# Fitting a nanobody to an acyl carrier protein

How does a binder grip a surface where acidic, basic and nonpolar side chains lie close together? Burying a charge costs favorable contacts with water, so covering the nonpolar patches means accommodating their charged neighbors. A largely helical site on an acyl carrier protein from Amycolatopsis poses this problem. All structures and outcomes here are computed, and none is measured.

Target sequence: MNELAATDRESVCRWLTEHIARHRKADPATIGPDVPLAAYGLDSVLAVTLVADIEERYDLLLEPDTLWEYRTIALLADLVSARLNATTDSPGPG

Starting nanobody: QVQLVESGGGLVQVGGSLRLSCVVSGSDFGRKLIGWYRQAPGKRREMVADIDSTLYIDYAGSVKGRFTISRDNAKKTSYLQMNNVKPEDTGVYYCRLGIRLSYWGQGTQVTVSS

Structure prediction before any mutation:
Amino acid sequence: MNELAATDRESVCRWLTEHIARHRKADPATIGPDVPLAAYGLDSVLAVTLVADIEERYDLLLEPDTLWEYRTIALLADLVSARLNATTDSPGPG
Amino acid sequence: QVQLVESGGGLVQVGGSLRLSCVVSGSDFGRKLIGWYRQAPGKRREMVADIDSTLYIDYAGSVKGRFTISRDNAKKTSYLQMNNVKPEDTGVYYCRLGIRLSYWGQGTQVTVSS
């Protein structure tokens, strides 16, 4: 079966992990999917930037307060992958 | 209207090198992820590499260390440098722009011969 990269939960988790690690200049291996993002030093400016980066990468529109509810990489990955897969059985059937 | 045109495919000997190009028109190229996929005879299409607007790169394990993806936003072009090619690299290579709303090129054939 065809699998389109970047739309599944695992891919989103991996990107979020690497993205946060890059901003914090940390080893991705030290970034845990169930750790509250605030523990990595995300202040309000960095939170807005993260949401904007997710929107740009995935072609999504997210609520401004997304990180209040989706406070971990795992929760964000659930949200993003659900939004990507909510477009019918993929955009493909037209 | 968004169009993606791949070029650079052809015949290459095992161990050789080839550079693919994907020129994009009609899009905000610099803000979007661009990726390369391939489909070998009898196999499903698979991701090879992608690069996003922040220059974050992801490679398939089978090509890591041998292939390099890059982008030139001024030319709205992505490149796939294929080094040390193997027979299993044979297939049609496609570029893809975007994730949720994505566009595909027509593909360019790469054939690795011994």
């Amino acid at each position: 079966m065809n699998e389109l990269a970047a739309t599944d939960r695992e891919s989103v988790c991996r990107w979020l992990t690497e993205h946060i690690a890059r901003h914090r200049k940390a080893d991705p291996a030290t970034i845990g999917p169930d750790v509250p993002l605030a523990a990595y030093g995300l202040d309000s400016v960095l939170a807005v930037t993260l949401v904007a980066d997710i929107e740009e990468r995935y072609d999504l529109l997210l609520e401004p307060d997304t990180l209040w509810e989706y406070r971990t990489i795992a929760l964000l990955a659930d949200l993003v992958s659900a939004r990507l897969n909510a477009t019918t059985d993929s955009p493909g059937p037209g | 209207q968004v169009q993606l045109v791949e070029s650079g495919g052809g015949l290459v000997q095992v161990g050789g090198s080839l550079r693919l190009s994907c020129v994009v028109s009609g899009s905000d190229f610099g803000r979007k992820l661009i990726g390369w996929y391939r489909q070998a005879p009898g196999k499903r299409r698979e991701m090879v590499a992608d690069i996003d607007s922040t220059l974050y790169i992801d490679y398939a394990g089978s090509v890591k260390g041998r292939f390099t993806i890059s982008r030139d936003n001024a030319k709205k072009t992505s490149y796939l440098q294929m080094n040390n090619v193997k027979p299993e690299d044979t297939g049609v290579y496609y570029c893809r722009l975007g994730i949720r709303l994505s566009y595909w090129g027509q593909g360019t054939q790469v054939t690795v011969s011994s």

Numbering runs sequentially along each chain, without an antibody scheme. Each step makes substitutions in the baseline, the best binder so far, and is compared with it.

## 1. R31W+D50L

Predicted binding with R31W+D50L worsens sharply. In the baseline, binder Arg31 in CDR1 rests against target Glu56, while binder Asp50 in CDR2 has no steady partner. Both charges become hydrophobic groups, but the variant cannot be placed reliably, and neither substitution can be blamed alone.

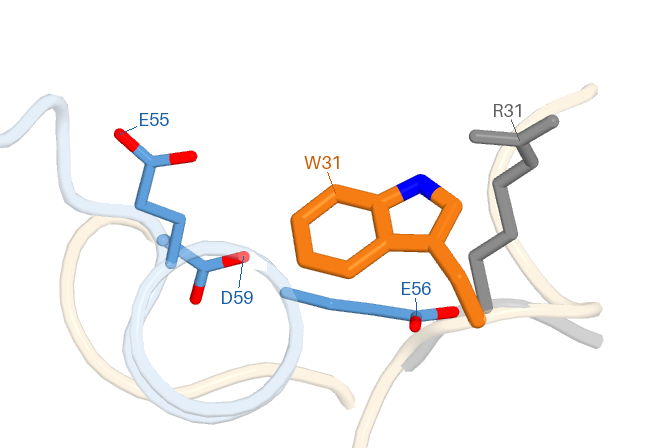
R31W is overlaid on the earlier pose, with the old side chain gray, the new one orange, and target Glu55, Glu56 and Asp59 blue. Throughout, dashed lines are the polar contacts of just the one model drawn; the discussion ignores those that don't recur across predictions.

## 2. S53A+D58S

The modelled interaction of S53A+D58S loses strength against the baseline. In CDR2, Ser53 only grazes target Glu56, whereas Asp58 forms a salt bridge with target Arg14. Losing that charge pair is the likelier cause, although the variant's pose is uncertain.

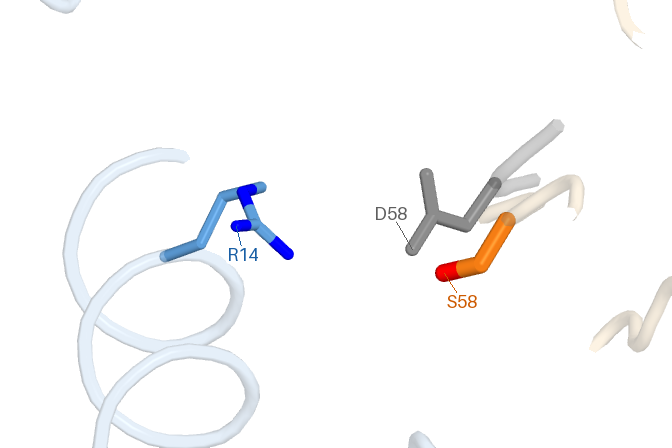
D58S is shown beside target Arg14.

## 3. G98I

The G98I variant is expected to bind more tightly, and it becomes the baseline. Gly98 in CDR3 merely brushes target Asp59, while isoleucine reaches target Leu84, plausibly burying nonpolar surface.

The pose also shifts. Binder Leu33 meets target Arg57 and Tyr58, and binder Arg44 meets target Glu3. In exchange, binder Met47, Asp52 and Ile99 lose their respective contacts with target Ala5, Trp15 and Arg57.

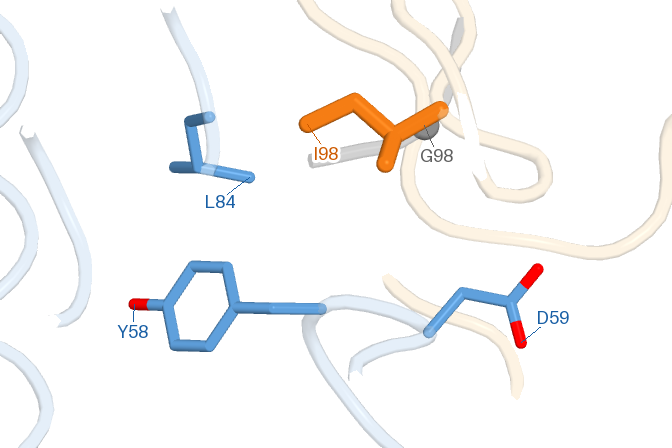
G98I is shown near target Tyr58, Asp59 and Leu84, with the old binder laid onto the new pose.

## 4. K32R+L55G

For K32R+L55G, predicted affinity goes down. Arg32 in CDR1 turns lysine's faint contact with target Asp59 into a salt bridge, and CDR2 position 55 has no steady partner before or after. These contacts do not explain the loss, though glycine may loosen the loop.

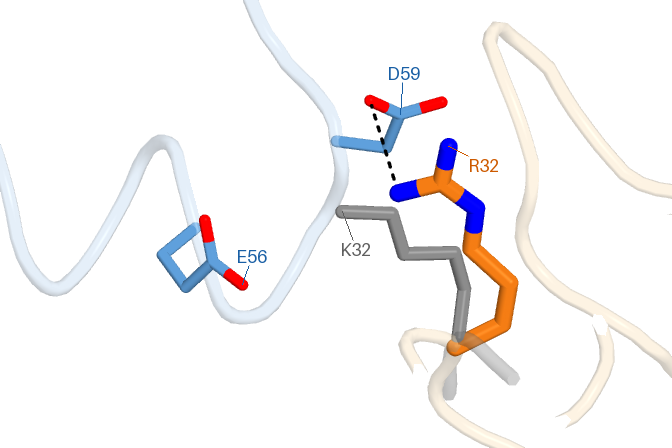
K32R is shown with target Glu56 and Asp59.

## 5. L33E+L101Y

With L33E+L101Y, the computed association seems to deteriorate greatly. Leu33 in CDR1 lies against target Arg57 and Tyr58, while Leu101 in CDR3 skims target Thr87. A carboxylate may be a poor replacement for leucine's nonpolar surface, but two substitutions and no dependable pose leave the cause open.

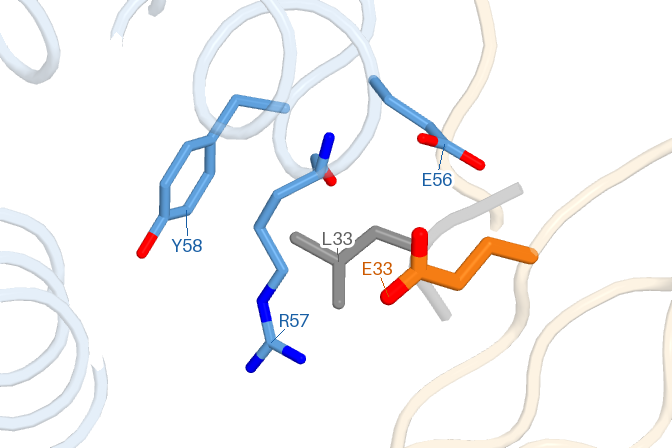
L33E is shown with target Glu56, Arg57 and Tyr58.

## 6. K32R+I99S

The prediction for K32R+I99S is a gain in binding, and both substitutions are carried forward. Binder Arg32 packs against target Asp59 and forms a salt bridge where lysine hardly made contact. CDR3 position 99 grazes the same aspartate as either isoleucine or serine.

The bridge is a tempting explanation, but it also forms in step 4. The accompanying substitution evidently matters: L55G may hurt, I99S may help, or both.

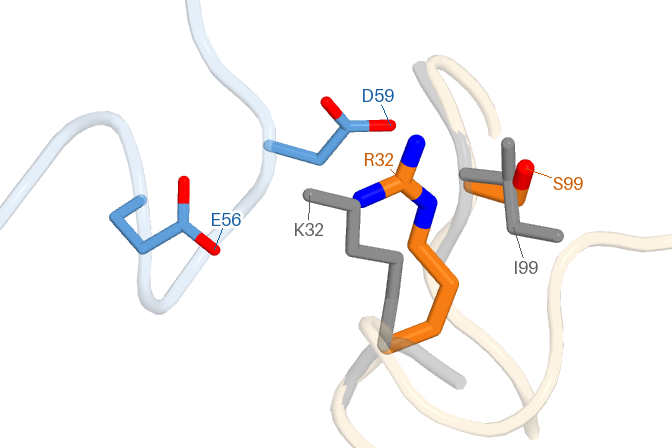
K32R+I99S is shown with target Glu56 and Asp59.

## 7. I57K+L101N

Predicted binding improves with I57K+L101N, and the pair joins the baseline. CDR2 position 57 has no steady partner in either form, and binder Asn101 gives up leucine's packing against target Thr87.

The benefit may be indirect. New hydrogen bonds join the backbone of binder Met47 to target Thr7, and binder Arg96 to the backbone of target Leu84. Neither substitution can take the credit alone.

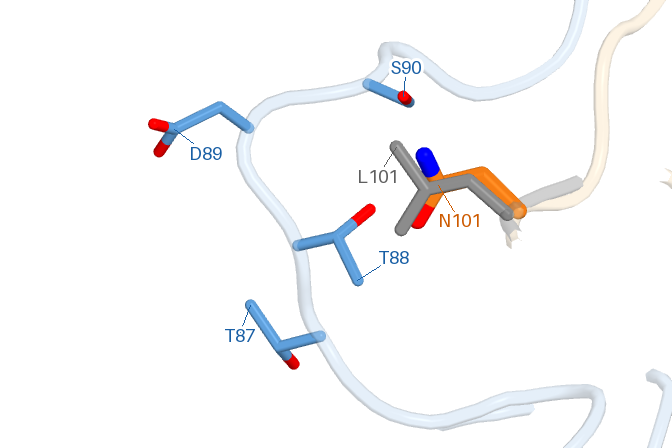
L101N is shown with target Thr87, Thr88, Asp89 and Ser90.

## 8. Y103G

The modelled interaction of Y103G is far weaker than the baseline's. CDR3 position 103 makes no lasting target contact either way, and binder Arg100 even gains packing against target Asp59 and Leu61. The contacts leave the loss unexplained. Perhaps the aromatic ring supports the loop's shape.

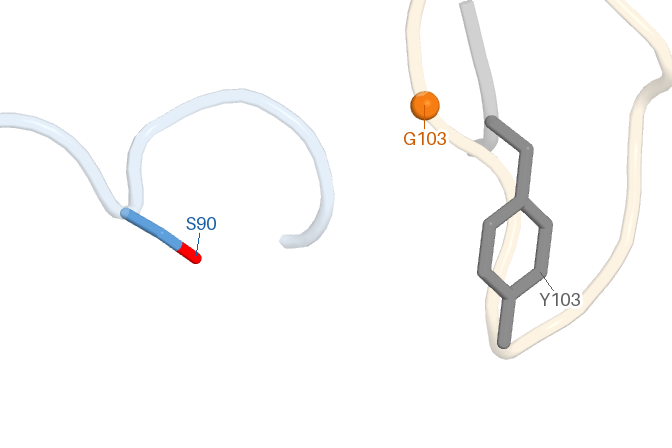
Y103G is shown with target Ser90.

## 9. R31K

The R31K variant is expected to bind about as well as the baseline, which stays. Binder Arg31 by now forms a salt bridge with target Glu56, which lysine scarcely reaches. Meanwhile, binder Arg100 gains packing against target Asp59 and Leu61. The bridge appears to be either minor or readily offset.

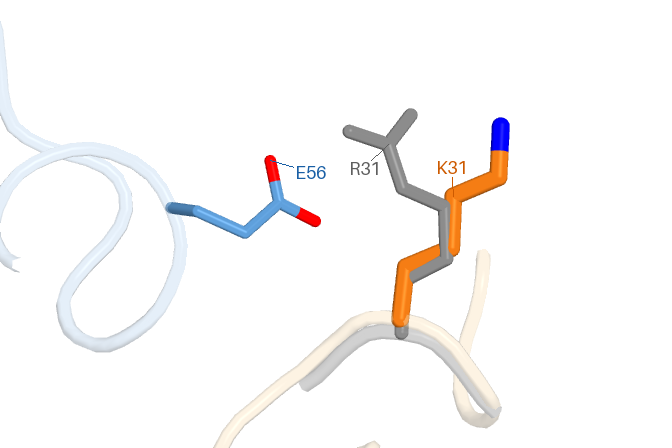
R31K is shown beside target Glu56.

## 10. R96K+S99T

For R96K+S99T, predicted affinity falls. Lys96 in CDR3 keeps arginine's salt bridge with target Asp8 but loses the hydrogen bond to the backbone of target Leu84. The bond from binder Met47 to target Thr7 also goes.

New packing of binder Thr99 on target Asp59, and binder Arg100 on target Leu61, does not compensate. Arginine's broad guanidinium group may serve two partners better than lysine's amine, although S99T could share the blame.

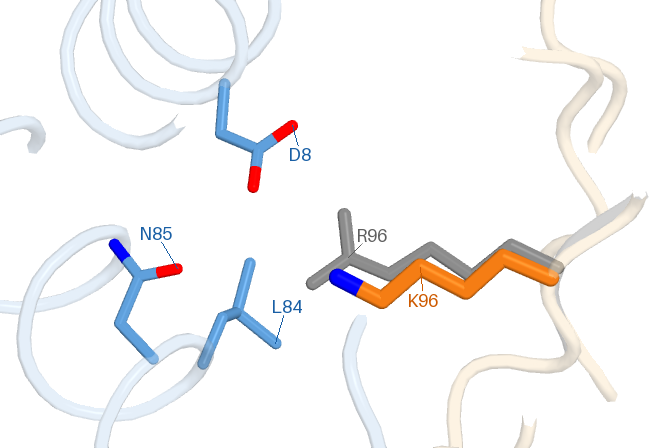
R96K is shown with target Asp8, Leu84 and Asn85.

## 11. L33Y+Y56E

With L33Y+Y56E, the computed association seems to deteriorate severely. The baseline sets binder Leu33 against target Arg57 and Tyr58, and Tyr56 of CDR2 against target Trp15. Tyrosine may crowd the first site, while glutamate replaces an aromatic surface with a charge at the second. No trustworthy pose emerges to test either idea.

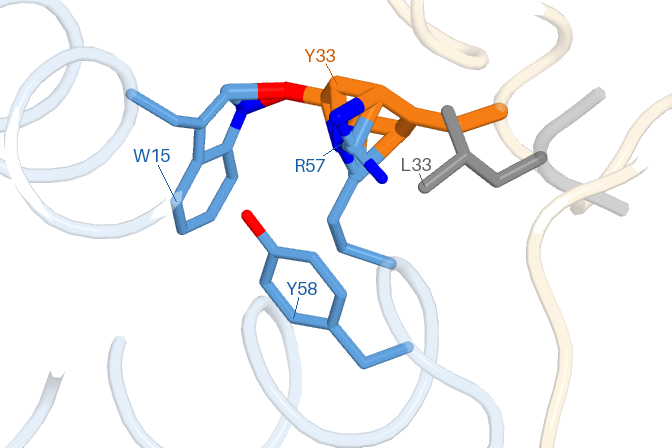
L33Y is shown with target Trp15, Arg57 and Tyr58.

## 12. R31E

The prediction for R31E is essentially no change in binding, so the baseline stands. Binder position 31 loses its salt bridge with target Glu56, while binder Met47 gains contact with target Ser11. Tolerance of even a charge reversal suggests, with step 9, that this bridge contributes little.

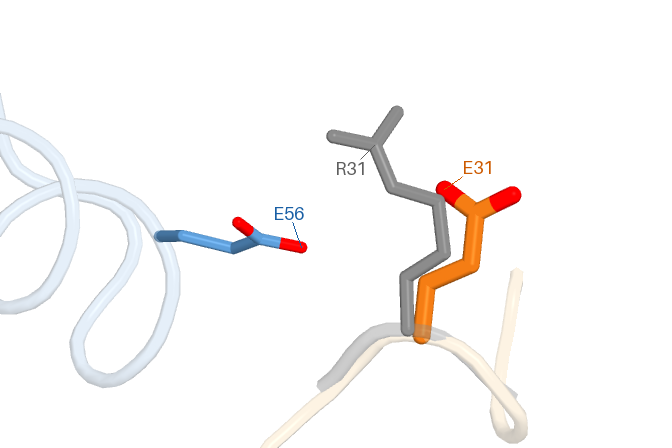
R31E is shown beside target Glu56.

## 13. R96F

Predicted binding worsens greatly with R96F. Phenylalanine can make neither arginine's salt bridge with target Asp8 nor its hydrogen bond to target Leu84, and it finds no other partner. Binder Leu33, Met47 and Asp58 also lose contacts with target Arg57, Thr7 and Arg14, respectively. This single substitution suggests that binder Arg96 helps position the wider interface.

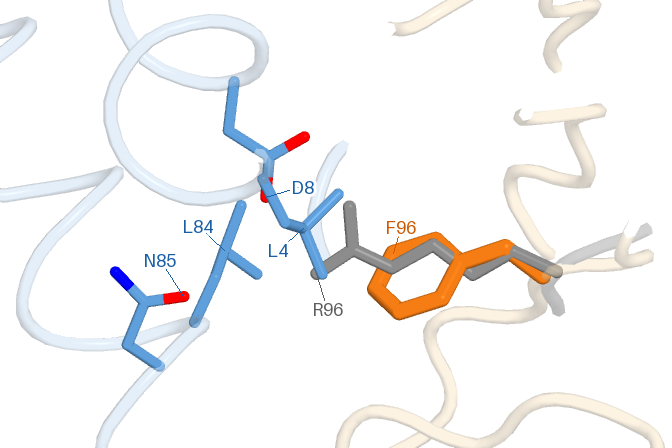
R96F is shown with target Leu4, Asp8, Leu84 and Asn85.

## 14. D50I

The modelled interaction of D50I loses much of its strength. In this baseline, binder Asp50 hydrogen-bonds to target Ser11 and forms a salt bridge with target Arg57. Isoleucine only brushes them, plausibly leaving polar groups unsatisfied.

Binder Leu33 also loses target Arg57, and binder Tyr37 trades packing on target Leu4 for packing on target Asp8. New contacts from binder Arg44 and Arg45 to target Leu4 and Ala5 do not make up the difference. D50L may likewise contribute to the loss in step 1, although the aspartate has no steady partner there.

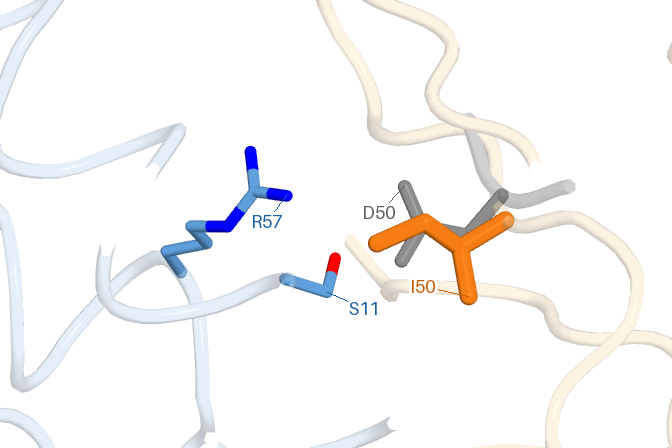
D50I is shown with target Ser11 and Arg57.

## 15. R32E+S99N

The R32E+S99N variant is expected to bind less tightly than the baseline. Binder Glu32 loses arginine's packing and salt bridge with target Asp59, which binder Asn99, like serine, hardly touches. Binder Arg31 and Ile98 also disengage from target Glu56 and Tyr58, respectively. Repulsion between carboxylates is a reasonable inference, though R32E is not tested alone.

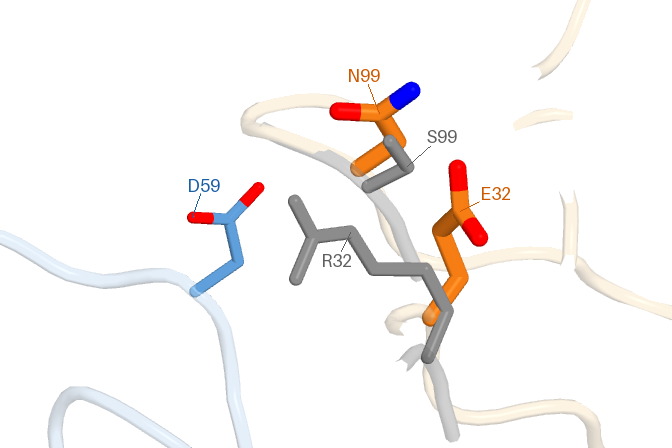
R32E+S99N is shown with target Asp59.

## 16. R32F+N101M

For R32F+N101M, predicted affinity stays about level, and the baseline is retained. Binder Phe32 still lies against target Asp59 without a salt bridge, and binder Arg31 loses its bridge to target Glu56. Binder Met101 reaches target Asp89, whereas asparagine had no steady partner. Packing may suffice at binder position 32, or methionine may offset a loss there.

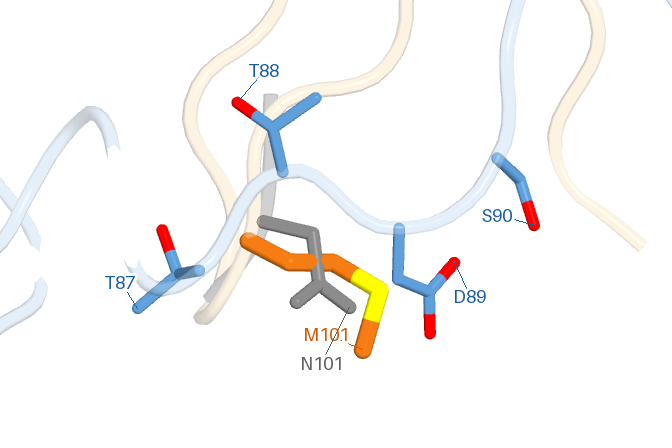
N101M is shown with target Thr87, Thr88, Asp89 and Ser90.

## What this target wants from a binder

The best design is the one from step 7, carrying K32R+I57K+G98I+I99S+L101N. It is predicted to bind far better than the start, and its interface is modelled with confidence.

Final sequence: QVQLVESGGGLVQVGGSLRLSCVVSGSDFGRRLIGWYRQAPGKRREMVADIDSTLYKDYAGSVKGRFTISRDNAKKTSYLQMNNVKPEDTGVYYCRLISRNSYWGQGTQVTVSS

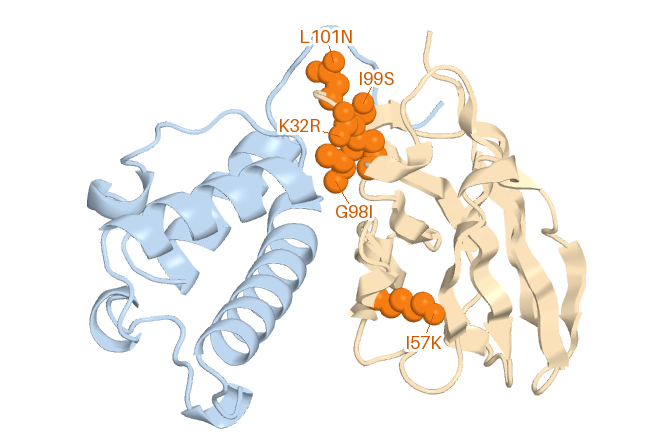
The final complex shows the target in pale blue, the binder in pale orange and the substituted side chains as orange spheres.

The predictions favor charged side chains that serve two partners. Binder Arg96 links target Asp8 with the backbone of target Leu84, and binder Asp50 links target Ser11 with target Arg57. Binder Asp58, facing target Arg14 and Ser11, probably plays a similar part.

They also favor nonpolar packing, most clearly binder Ile98 against target Tyr58 and Leu84. Binder Leu33 against target Arg57 and Tyr58, and binder Tyr56 against target Trp15, look worth keeping, though the evidence comes from paired substitutions. Opposite target Asp59, binder position 32 accommodates arginine or, alongside Met101, phenylalanine. Binder position 31 tolerates either charge.

The predictions disfavor hydrophobic replacements at binder positions 50 and 96, and probably an acid at 32. They also disfavor glycine at 103 and possibly at 55, so a side chain with no steady target contact may still matter.